A phenylalanine on a strand of the target, a lipocalin-like domain-containing protein from the FCB group of bacteria, offered a broad aromatic face to a 90-residue minibinder. All structures and effects described here were computational, with a prediction rather than an assay deciding each verdict.

Target sequence: MYALIHTFLLLLSLVDGVKAAQEAVYGLEYVKTERVYDPDARTERFLLVSGSLKLTGGLSGNLWEMVTYVPQKTAAPRTDRGHFARWGNTLRFYSHLTFGTYTGLIIEDGDRLKIEKRARDGRSQSEVWYIVRN

Starting binder sequence: HFYAIVNSMADLVRVVIERAKEKPPSKYLVRSVMEVGAKRLRESRDPDEVADLLDALRRFLSPESPAYGVLSDEERQEYLALLDELEAER

This is the structural model for those sequences.
């Protein structure tokens, strides 16, 4: 019985191609300082950064939705979304809103996702997101 | 849902405590608050800022805080010891 269920699930995966993550949610929560140049002397801001990234794969296609929020800078969260391609542990995110791309690397056996965003000036920044287990 | 106006690290810690009442923080956020807070304690030359931040960080790790159970007892005690060390260096 148990082996038959596993066999059926494997066959289902083959029909849909390579078994990808069906749904994964990654989170980002941290605080940081930001230097603000101020004519009145030194000024630093202390920011709370939060985010969630939902990856959906399989029958519905490879879709992503990223919500980020910095309450000290904006009144509302920012949302970005699109589709992604996957090669092993490497992901390429294509935004349907900005038409930009992000590169993701799945590390620590799926527990972390390193995301690199490349600015138009060629500089890149990366953040490491953590898996959210409910 | 609220908007935070934050002029100090201590004020940010208090915002995190308030938000934690609605949704527990991740251990990742708790560690980030402690590490950035400790860095600010080392760098600040303002004794009032240091005292305020020490108080806020101790409240953050206290049993009354929604963040209390997020870290293991061992990790929480390590951060409390770090705060005591940073206070003693002043």
């Amino acid at each position: 019985m148990y082996a038959l269920i596993h066999t059926f699930l494997l066959l289902l995966s083959l029909v849909d191609g390579v078994k990808a993550a069906q749904e994964a949610v990654y989170g980002l929560e941290y605080v940081k300082t930001e230097r603000v140049y101020d004519p009145d002397a030194r000024t630093e801001r202390f920011l709370l950064v939060s985010g969630s990234l939902k990856l959906t794969g399989g029958l519905s296609g490879n879709l992503w939705e990223m919500v980020t929020y910095v309450p000290q800078k904006t009144a509302a969260p920012r949302t970005d979304r699109g589709h992604f391609a996957r090669w092993g542990n490497t992901l390429r995110f294509y935004s349907h809103l900005t038409f930009g791309t992000y590169t993701g690397l799945i590390i620590e056996d799926g527990d972390r996702l390193k995301i690199e965003k490349r600015a138009r000036d060629g500089r890149s920044q990366s953040e490491v997101w953590y898996i959210v287990r409910n | 849902h609220f908007y935070a106006i934050v002029n100090s690290m201590a004020d940010l810690v208090r915002v995190v405590i308030e938000r934690a009442k609605e949704k527990p923080p991740s251990k990742y956020l708790v560690r980030s608050v402690m590490e950035v807070g400790a860095k600010r304690l080392r760098e600040s030359r303002d004794p009032d800022e240091v005292a305020d931040l020490l108080d806020a960080l101790r409240r953050f790790l206290s049993p009354e805080s929604p963040a209390y159970g997020v870290l293991s007892d061992e990790e929480r005690q390590e951060y409390l010891a770090l705060l005591d060390e940073l206070e003693a260096e002043r």

That phenylalanine, Phe46, shared the target's strands with Glu29, Tyr30, Val31, Leu48 and Tyr130, and a loop ran nearby from Pro71 to Ala75. The binder approached with its N-terminal loop, its first two helices and the loop joining them. Each variant made replacements in the incumbent, the best binder so far, and was compared with it.

The first variant combined Tyr3Val and Tyr28Ile. In the binder's N-terminal loop, Tyr3 had rested on target Ala75, while Tyr28, in helix 2, had lain against target Tyr130. Predicted binding was reduced. Ile28 still met Tyr130, but Val3 found no steady partner, and binder Ser26 lost its hydrogen bonds to target Glu29. Shorter, branched side chains probably covered less surface than the rings had.

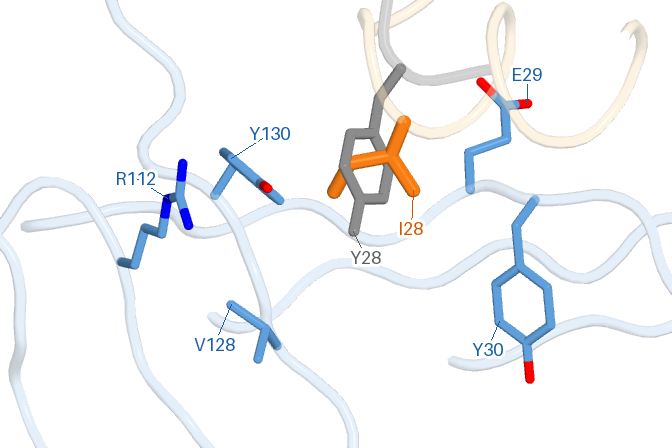
Tyr28Ile near target Glu29, Tyr30 and Tyr130, with the old side chain gray, the new one orange and target residues blue, as in all close-ups. Dashes in these pictures mark polar contacts in a single prediction; the discussion ignores those that don't recur across predictions.

Val6Phe came with Tyr28His. Val6, also in the N-terminal loop, had only grazed target Phe46 and Gln72, and Tyr28 had its contact with Tyr130. This pair underperformed in silico. The binder shifted, forming backbone hydrogen bonds from positions 4 and 6 to target Leu48 and Phe46. His28 kept touching Tyr130, but Ser26 lost its bonds to Glu29, so the shift may have secured one end of the interface at the other's expense.

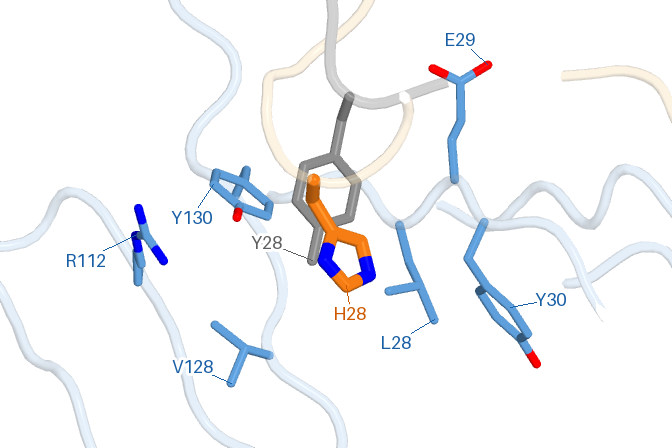
Tyr28His among target Glu29, Tyr30, Arg112 and Tyr130.

Val6Phe was then paired with Ala4Thr. Like Val6, Ala4 had made only glancing contact, in its case with target Pro71 and Gln72. Computed binding went down sharply. Again the pose moved, the same backbone bonds formed, and Ser26 let go of Glu29. Since both shifted variants carried Phe6, its bulk was a plausible cause, although it was never tested alone.

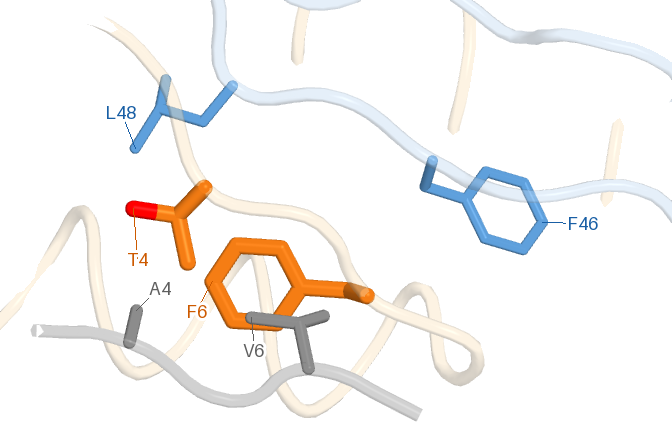
Val6Phe and Ala4Thr beside target Phe46 and Leu48, with the old binder laid onto the new pose.

Phe2Met and Ser8Asp altered two loop residues that had brushed target Tyr69 and Phe46, respectively. The change was computed to be unfavorable. Met2 made a backbone hydrogen bond to target Ser50, and Asp8 stayed marginal. Ser26 once more lost its bonds to Glu29, suggesting that new N-terminal contacts were poor compensation for that polar anchor.

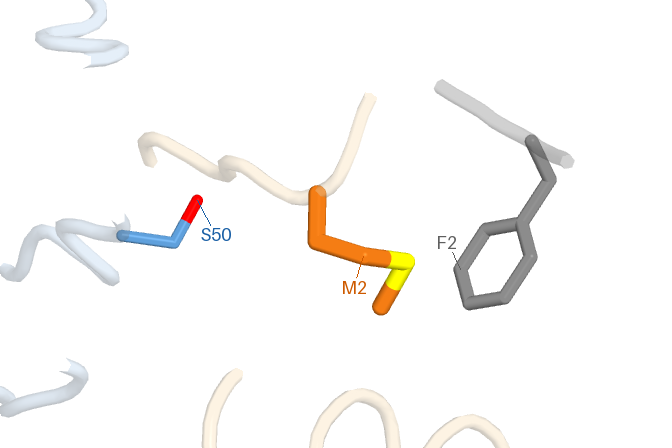
Phe2Met near target Ser50, with the old binder superimposed on the new pose.

Another variant joined Ser8Met to Ser32Tyr. Ser8 had hardly reached Phe46, whereas Ser32, in helix 2, had sat against target Tyr30 and hydrogen-bonded to the backbone of target Val31. Predicted affinity was far lower. The binder could not be placed reliably, leaving no contacts to interpret. A serine so close to the target's backbone may have had no room to grow into a tyrosine.

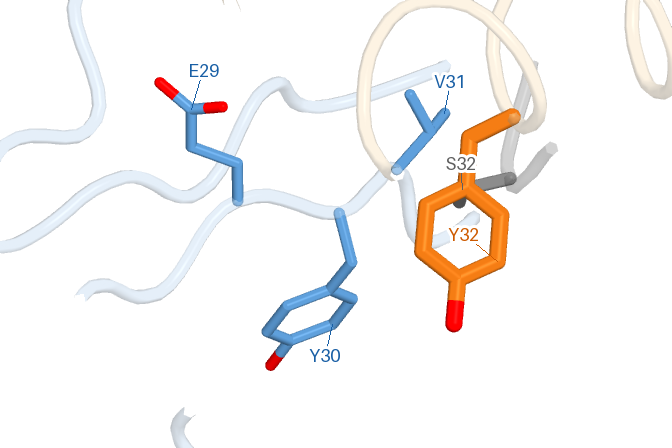
Ser32Tyr with target Glu29, Tyr30 and Val31.

Leu12Met was made together with Phe60Leu. Leu12, in helix 1, had packed against target Val31 and Phe46, and Phe60, in helix 3, had no lasting target contact. Predicted binding was improved, and this variant became the incumbent. Met12 kept both partners and added target Leu47 and Leu48, while Leu60 stayed off the interface. Binder Val6 gained a backbone hydrogen bond to Phe46, and Val36 settled against the same residue. Methionine's longer, flexible chain likely reached farther across this hydrophobic patch, though Leu60 may also have contributed.

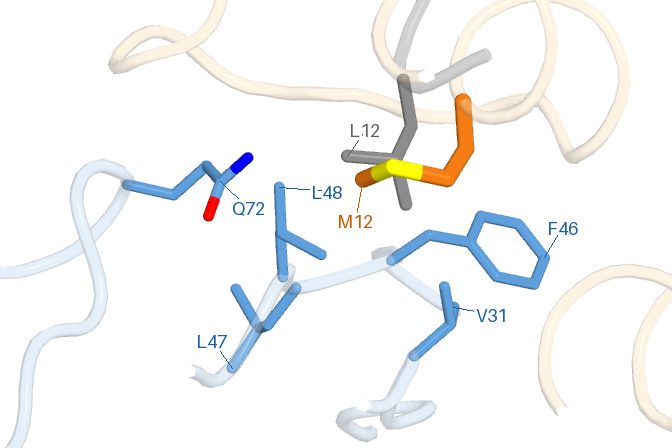
Leu12Met with target Val31, Phe46, Leu47, Leu48 and Gln72.

On that background came Tyr3Phe and Met9Ala. Tyr3 now lay on target Pro71, and Met9, in helix 1, covered Val31 and Phe46. Computed binding fell. Phe3 preserved the proline contact, but Ala9 touched only Phe46, and binder Met12 lost Leu47. Thinner hydrophobic coverage seemed a likelier explanation than the missing hydroxyl.

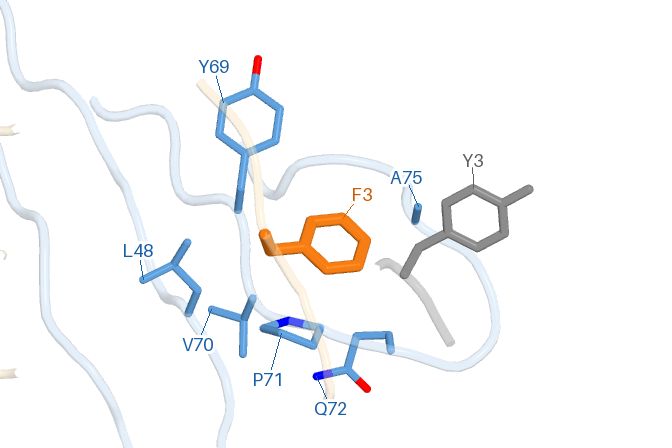
Tyr3Phe near target Tyr69, Pro71 and Ala75, with the old binder overlaid on the new pose.

Leu29Ile and Arg40Lys both lay in helix 2, where Leu29 had contacted target Glu29, Tyr30 and Leu48, and Arg40 had formed a salt bridge with target Glu44. Predicted binding was essentially unchanged, so the incumbent stayed. Ile29 kept the same partners, and Lys40 retained the bridge while also touching Phe46. Preserving hydrophobicity and positive charge apparently sufficed, even though Ser26 lost its backbone bond to Glu29.

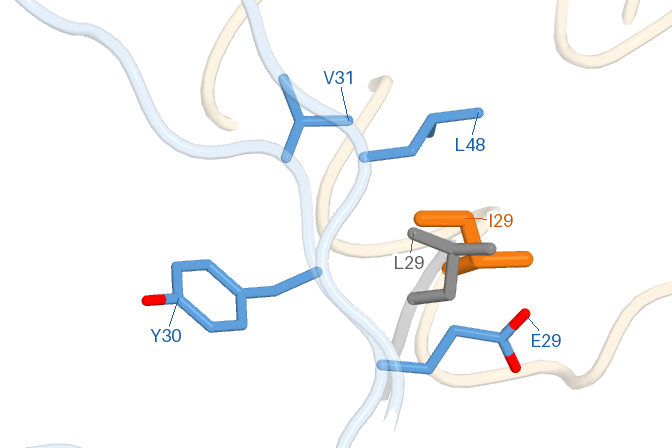
Binder Leu29Ile against target Glu29, Tyr30, Val31 and Leu48.

Met12Val accompanied Tyr28Ile. Met12 had spanned target Val31, Phe46, Leu47 and Leu48, and Tyr28 had contacted target Arg112 as well as Tyr130. The result was lower predicted affinity. Val12 missed Leu47, Ile28 missed Arg112, and the backbone bond between binder Val6 and Phe46 disappeared. Either side chain could have been too short for its place.

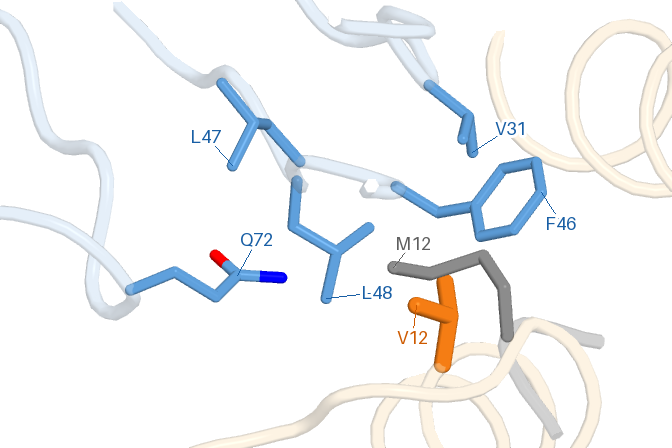
Met12Val facing target Val31, Phe46, Leu47 and Leu48.

Tyr3Arg and Ile5Glu put charges into the N-terminal loop, where Tyr3 had leaned on target Pro71 and Ile5 on target Arg45. The variant performed about as well as the incumbent in silico and was not kept. Arg3 merely skimmed target Gln72, and Glu5 formed no steady contact, even with the oppositely charged Arg45. The original contacts were evidently of modest value.

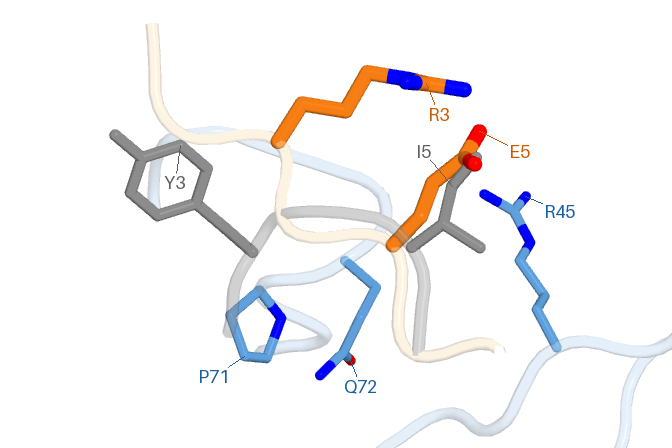
Tyr3Arg and Ile5Glu near target Arg45, Pro71 and Gln72.

Met12Leu, combined with Glu22Ala, restored the starting residue at the position overlying Val31, Phe46, Leu47 and Leu48. Glu22, in the loop after helix 1, had no steady target partner. Computed binding went down. Leu12 reached only Val31 and Phe46, and binder Arg19 came off Leu48. Because Ala22 also stayed clear of the target and Leu60 was still present, this strengthened the inference that methionine had driven the earlier gain.

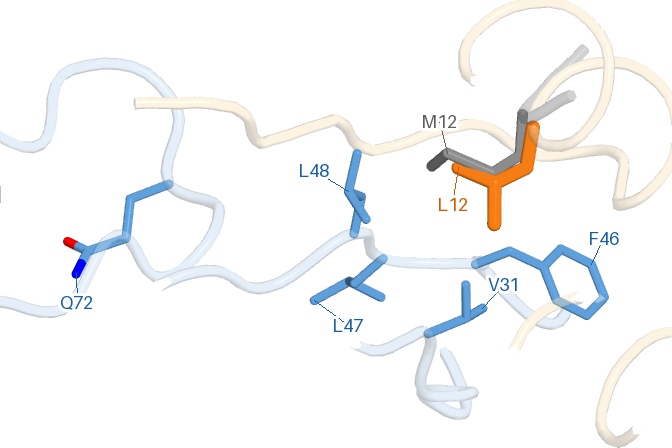
Met12Leu alongside target Val31, Phe46, Leu47 and Leu48.

Ser26Ala and Tyr28Arg came next. Ser26, just before helix 2, had hydrogen-bonded to target Glu29 and Tyr130, and Tyr28 had packed against Arg112 and Tyr130. Together they were computed to be unfavorable. Ala26 kept only its backbone bond to Glu29. Arg28 touched Tyr30 and Tyr130, made a salt bridge with target Glu127 and bonded to the backbone of target Val128. These additions apparently failed to repay the loss of the serine hydroxyl, the aromatic ring or both.

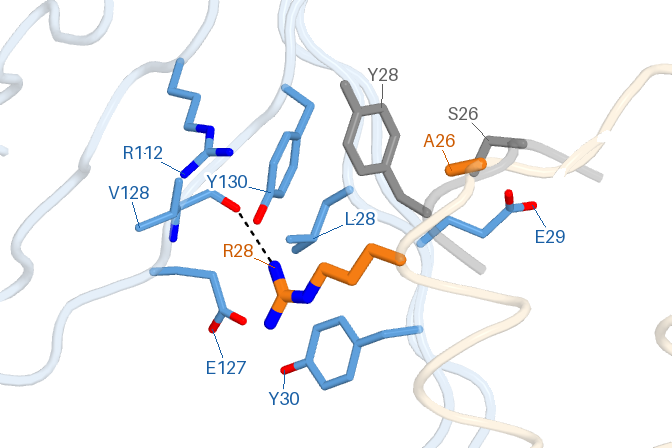
Tyr28Arg and Ser26Ala among target Glu29, Tyr30, Glu127, Val128 and Tyr130.

Ala4Gly was tried with Leu71Val. Ala4 had lightly touched target Gln72, and binder Leu71, in a later loop, had made no steady target contact. This variant outperformed the incumbent in silico and took its place. Neither new residue made substantial contact, but binder Tyr3 now packed against target Thr74 and Ala75, and Val6 against Gln72. Glycine's backbone freedom may have let the N-terminal loop settle onto the target's loop, though the two replacements were never separated.

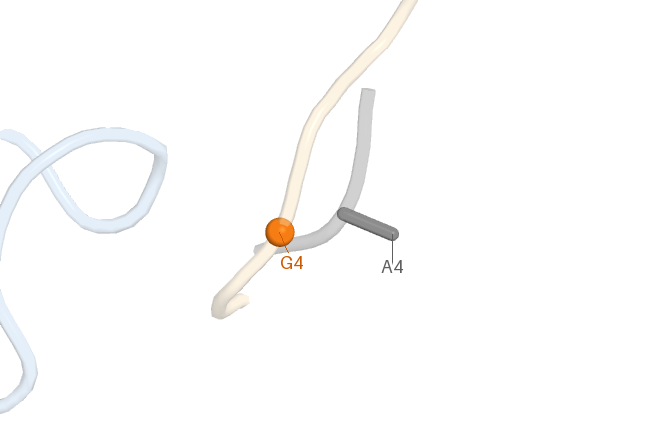
Ala4Gly, with no target residue close enough to be drawn.

Glu43Ala and Glu78Arg changed helices 2 and 4. Glu43 had stood near the like charge of target Glu44, while Glu78 had no persistent partner on the target. Predicted affinity held about level, and the incumbent remained. Neither new side chain engaged the target. The repulsion that was removed had probably been weak, as it often is between exposed charges screened by water.

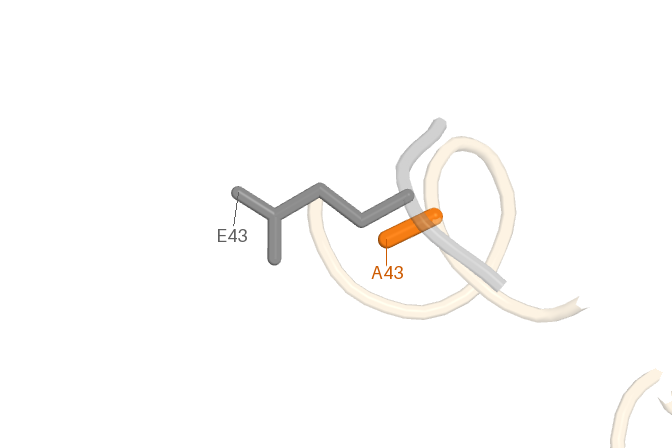
Glu43Ala, with no target residue within drawing range.

Met12Ala was coupled with Val36Glu. Met12 by now reached target Gln72 besides its hydrophobic partners, and Val36, in helix 2, covered Val31 and Phe46. Predicted binding was greatly reduced. Ala12 scarcely reached Phe46 and Leu48. Glu36 kept Val31 and hydrogen-bonded to target Thr33 but left Phe46, and binder Phe2 and Tyr3 lost contacts with the target's loop. Removing nonpolar bulk while adding a charge likely undermined the hydrophobic center from both helices.

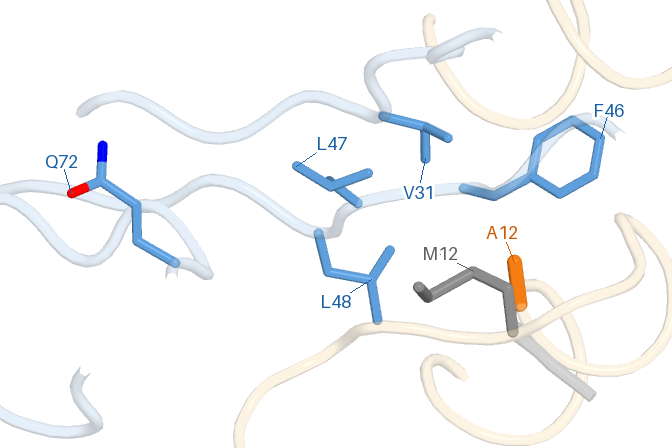
Met12Ala opposite target Val31, Phe46, Leu47 and Leu48.

Phe2Trp went with Ser8Arg. Phe2 had rested on target Pro71 and made a backbone hydrogen bond to Gln72, while Ser8 had remained at the fringe of Phe46. Computed binding hardly moved, and neither replacement was adopted. Trp2 lost the proline packing but kept the backbone bond, which needs no particular side chain. Arg8 was as peripheral as the serine, which probably explained its tolerance.

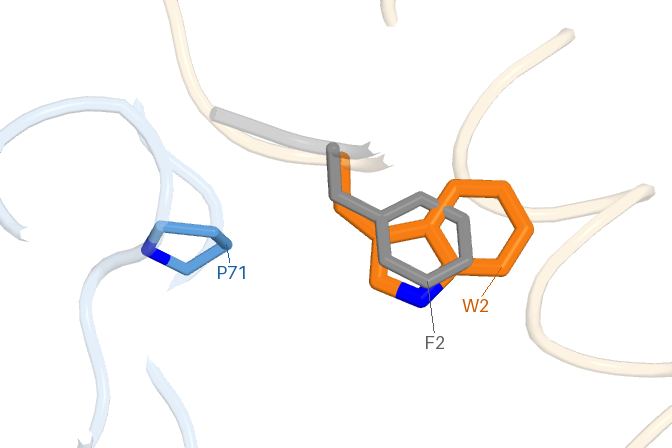
Phe2Trp next to target Pro71.

Ile5Thr was combined with Ser32Gly. Ile5 had packed against target Arg45, and Ser32 still touched Tyr30 and bonded to the backbone of Val31. Predicted affinity was much lower. Thr5 only grazed Arg45, Gly32 had no steady contact, and binder Phe2 and Tyr3 again lost contacts with the target's loop. Since the Arg45 contact had been dispensable in the Glu5 variant, suspicion fell mainly on glycine, which lacks the hydroxyl and tends to destabilize helices.

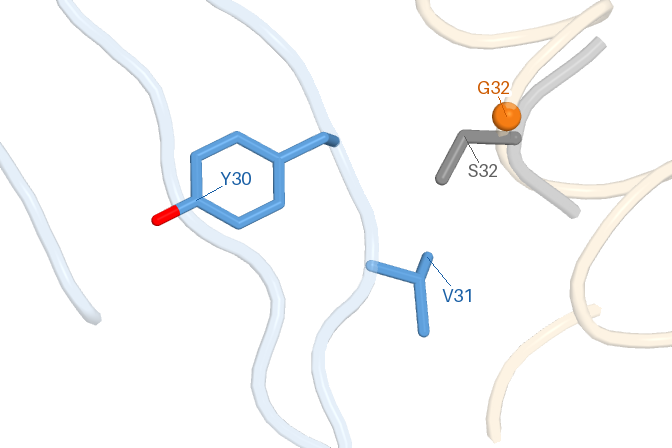
Ser32Gly beside target Tyr30 and Val31.

The best design overall carried Leu12Met, Phe60Leu, Ala4Gly and Leu71Val. Its interface was modelled with confidence, and its predicted binding was far better than that of the starting binder.

Final binder sequence: HFYGIVNSMADMVRVVIERAKEKPPSKYLVRSVMEVGAKRLRESRDPDEVADLLDALRRLLSPESPAYGVVSDEERQEYLALLDELEAER

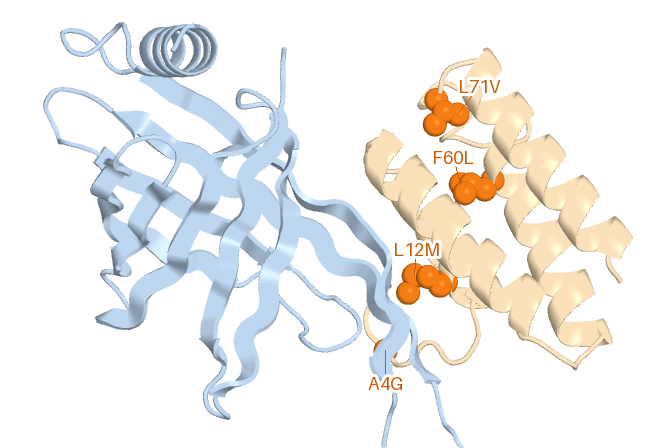
The final complex, with the target pale blue, the binder pale orange and side chains that differ from the start as orange spheres.

Taken together, the predictions favored nonpolar coverage of target Val31, Phe46, Leu47 and Leu48. Methionine was the preferred residue at binder position 12, supported by Met9 and Val36, and variants that shortened the methionines or charged position 36 fared worse. At the other end, they favored small hydroxyl side chains, with Ser26 bonding to target Glu29 and Tyr130 and Ser32 to the backbone of Val31, along with Tyr28 against Tyr130. Position 29 accepted leucine or isoleucine, and position 40 either arginine or lysine opposite target Glu44.

The N-terminal loop tolerated more variety, and the best model had glycine at position 4 and valine at position 6. The predictions argued against phenylalanine at 6, tyrosine or glycine at 32, and extra contacts gained at the cost of Ser26's hydrogen bonds. Because replacements came in pairs, each of these preferences remained an inference.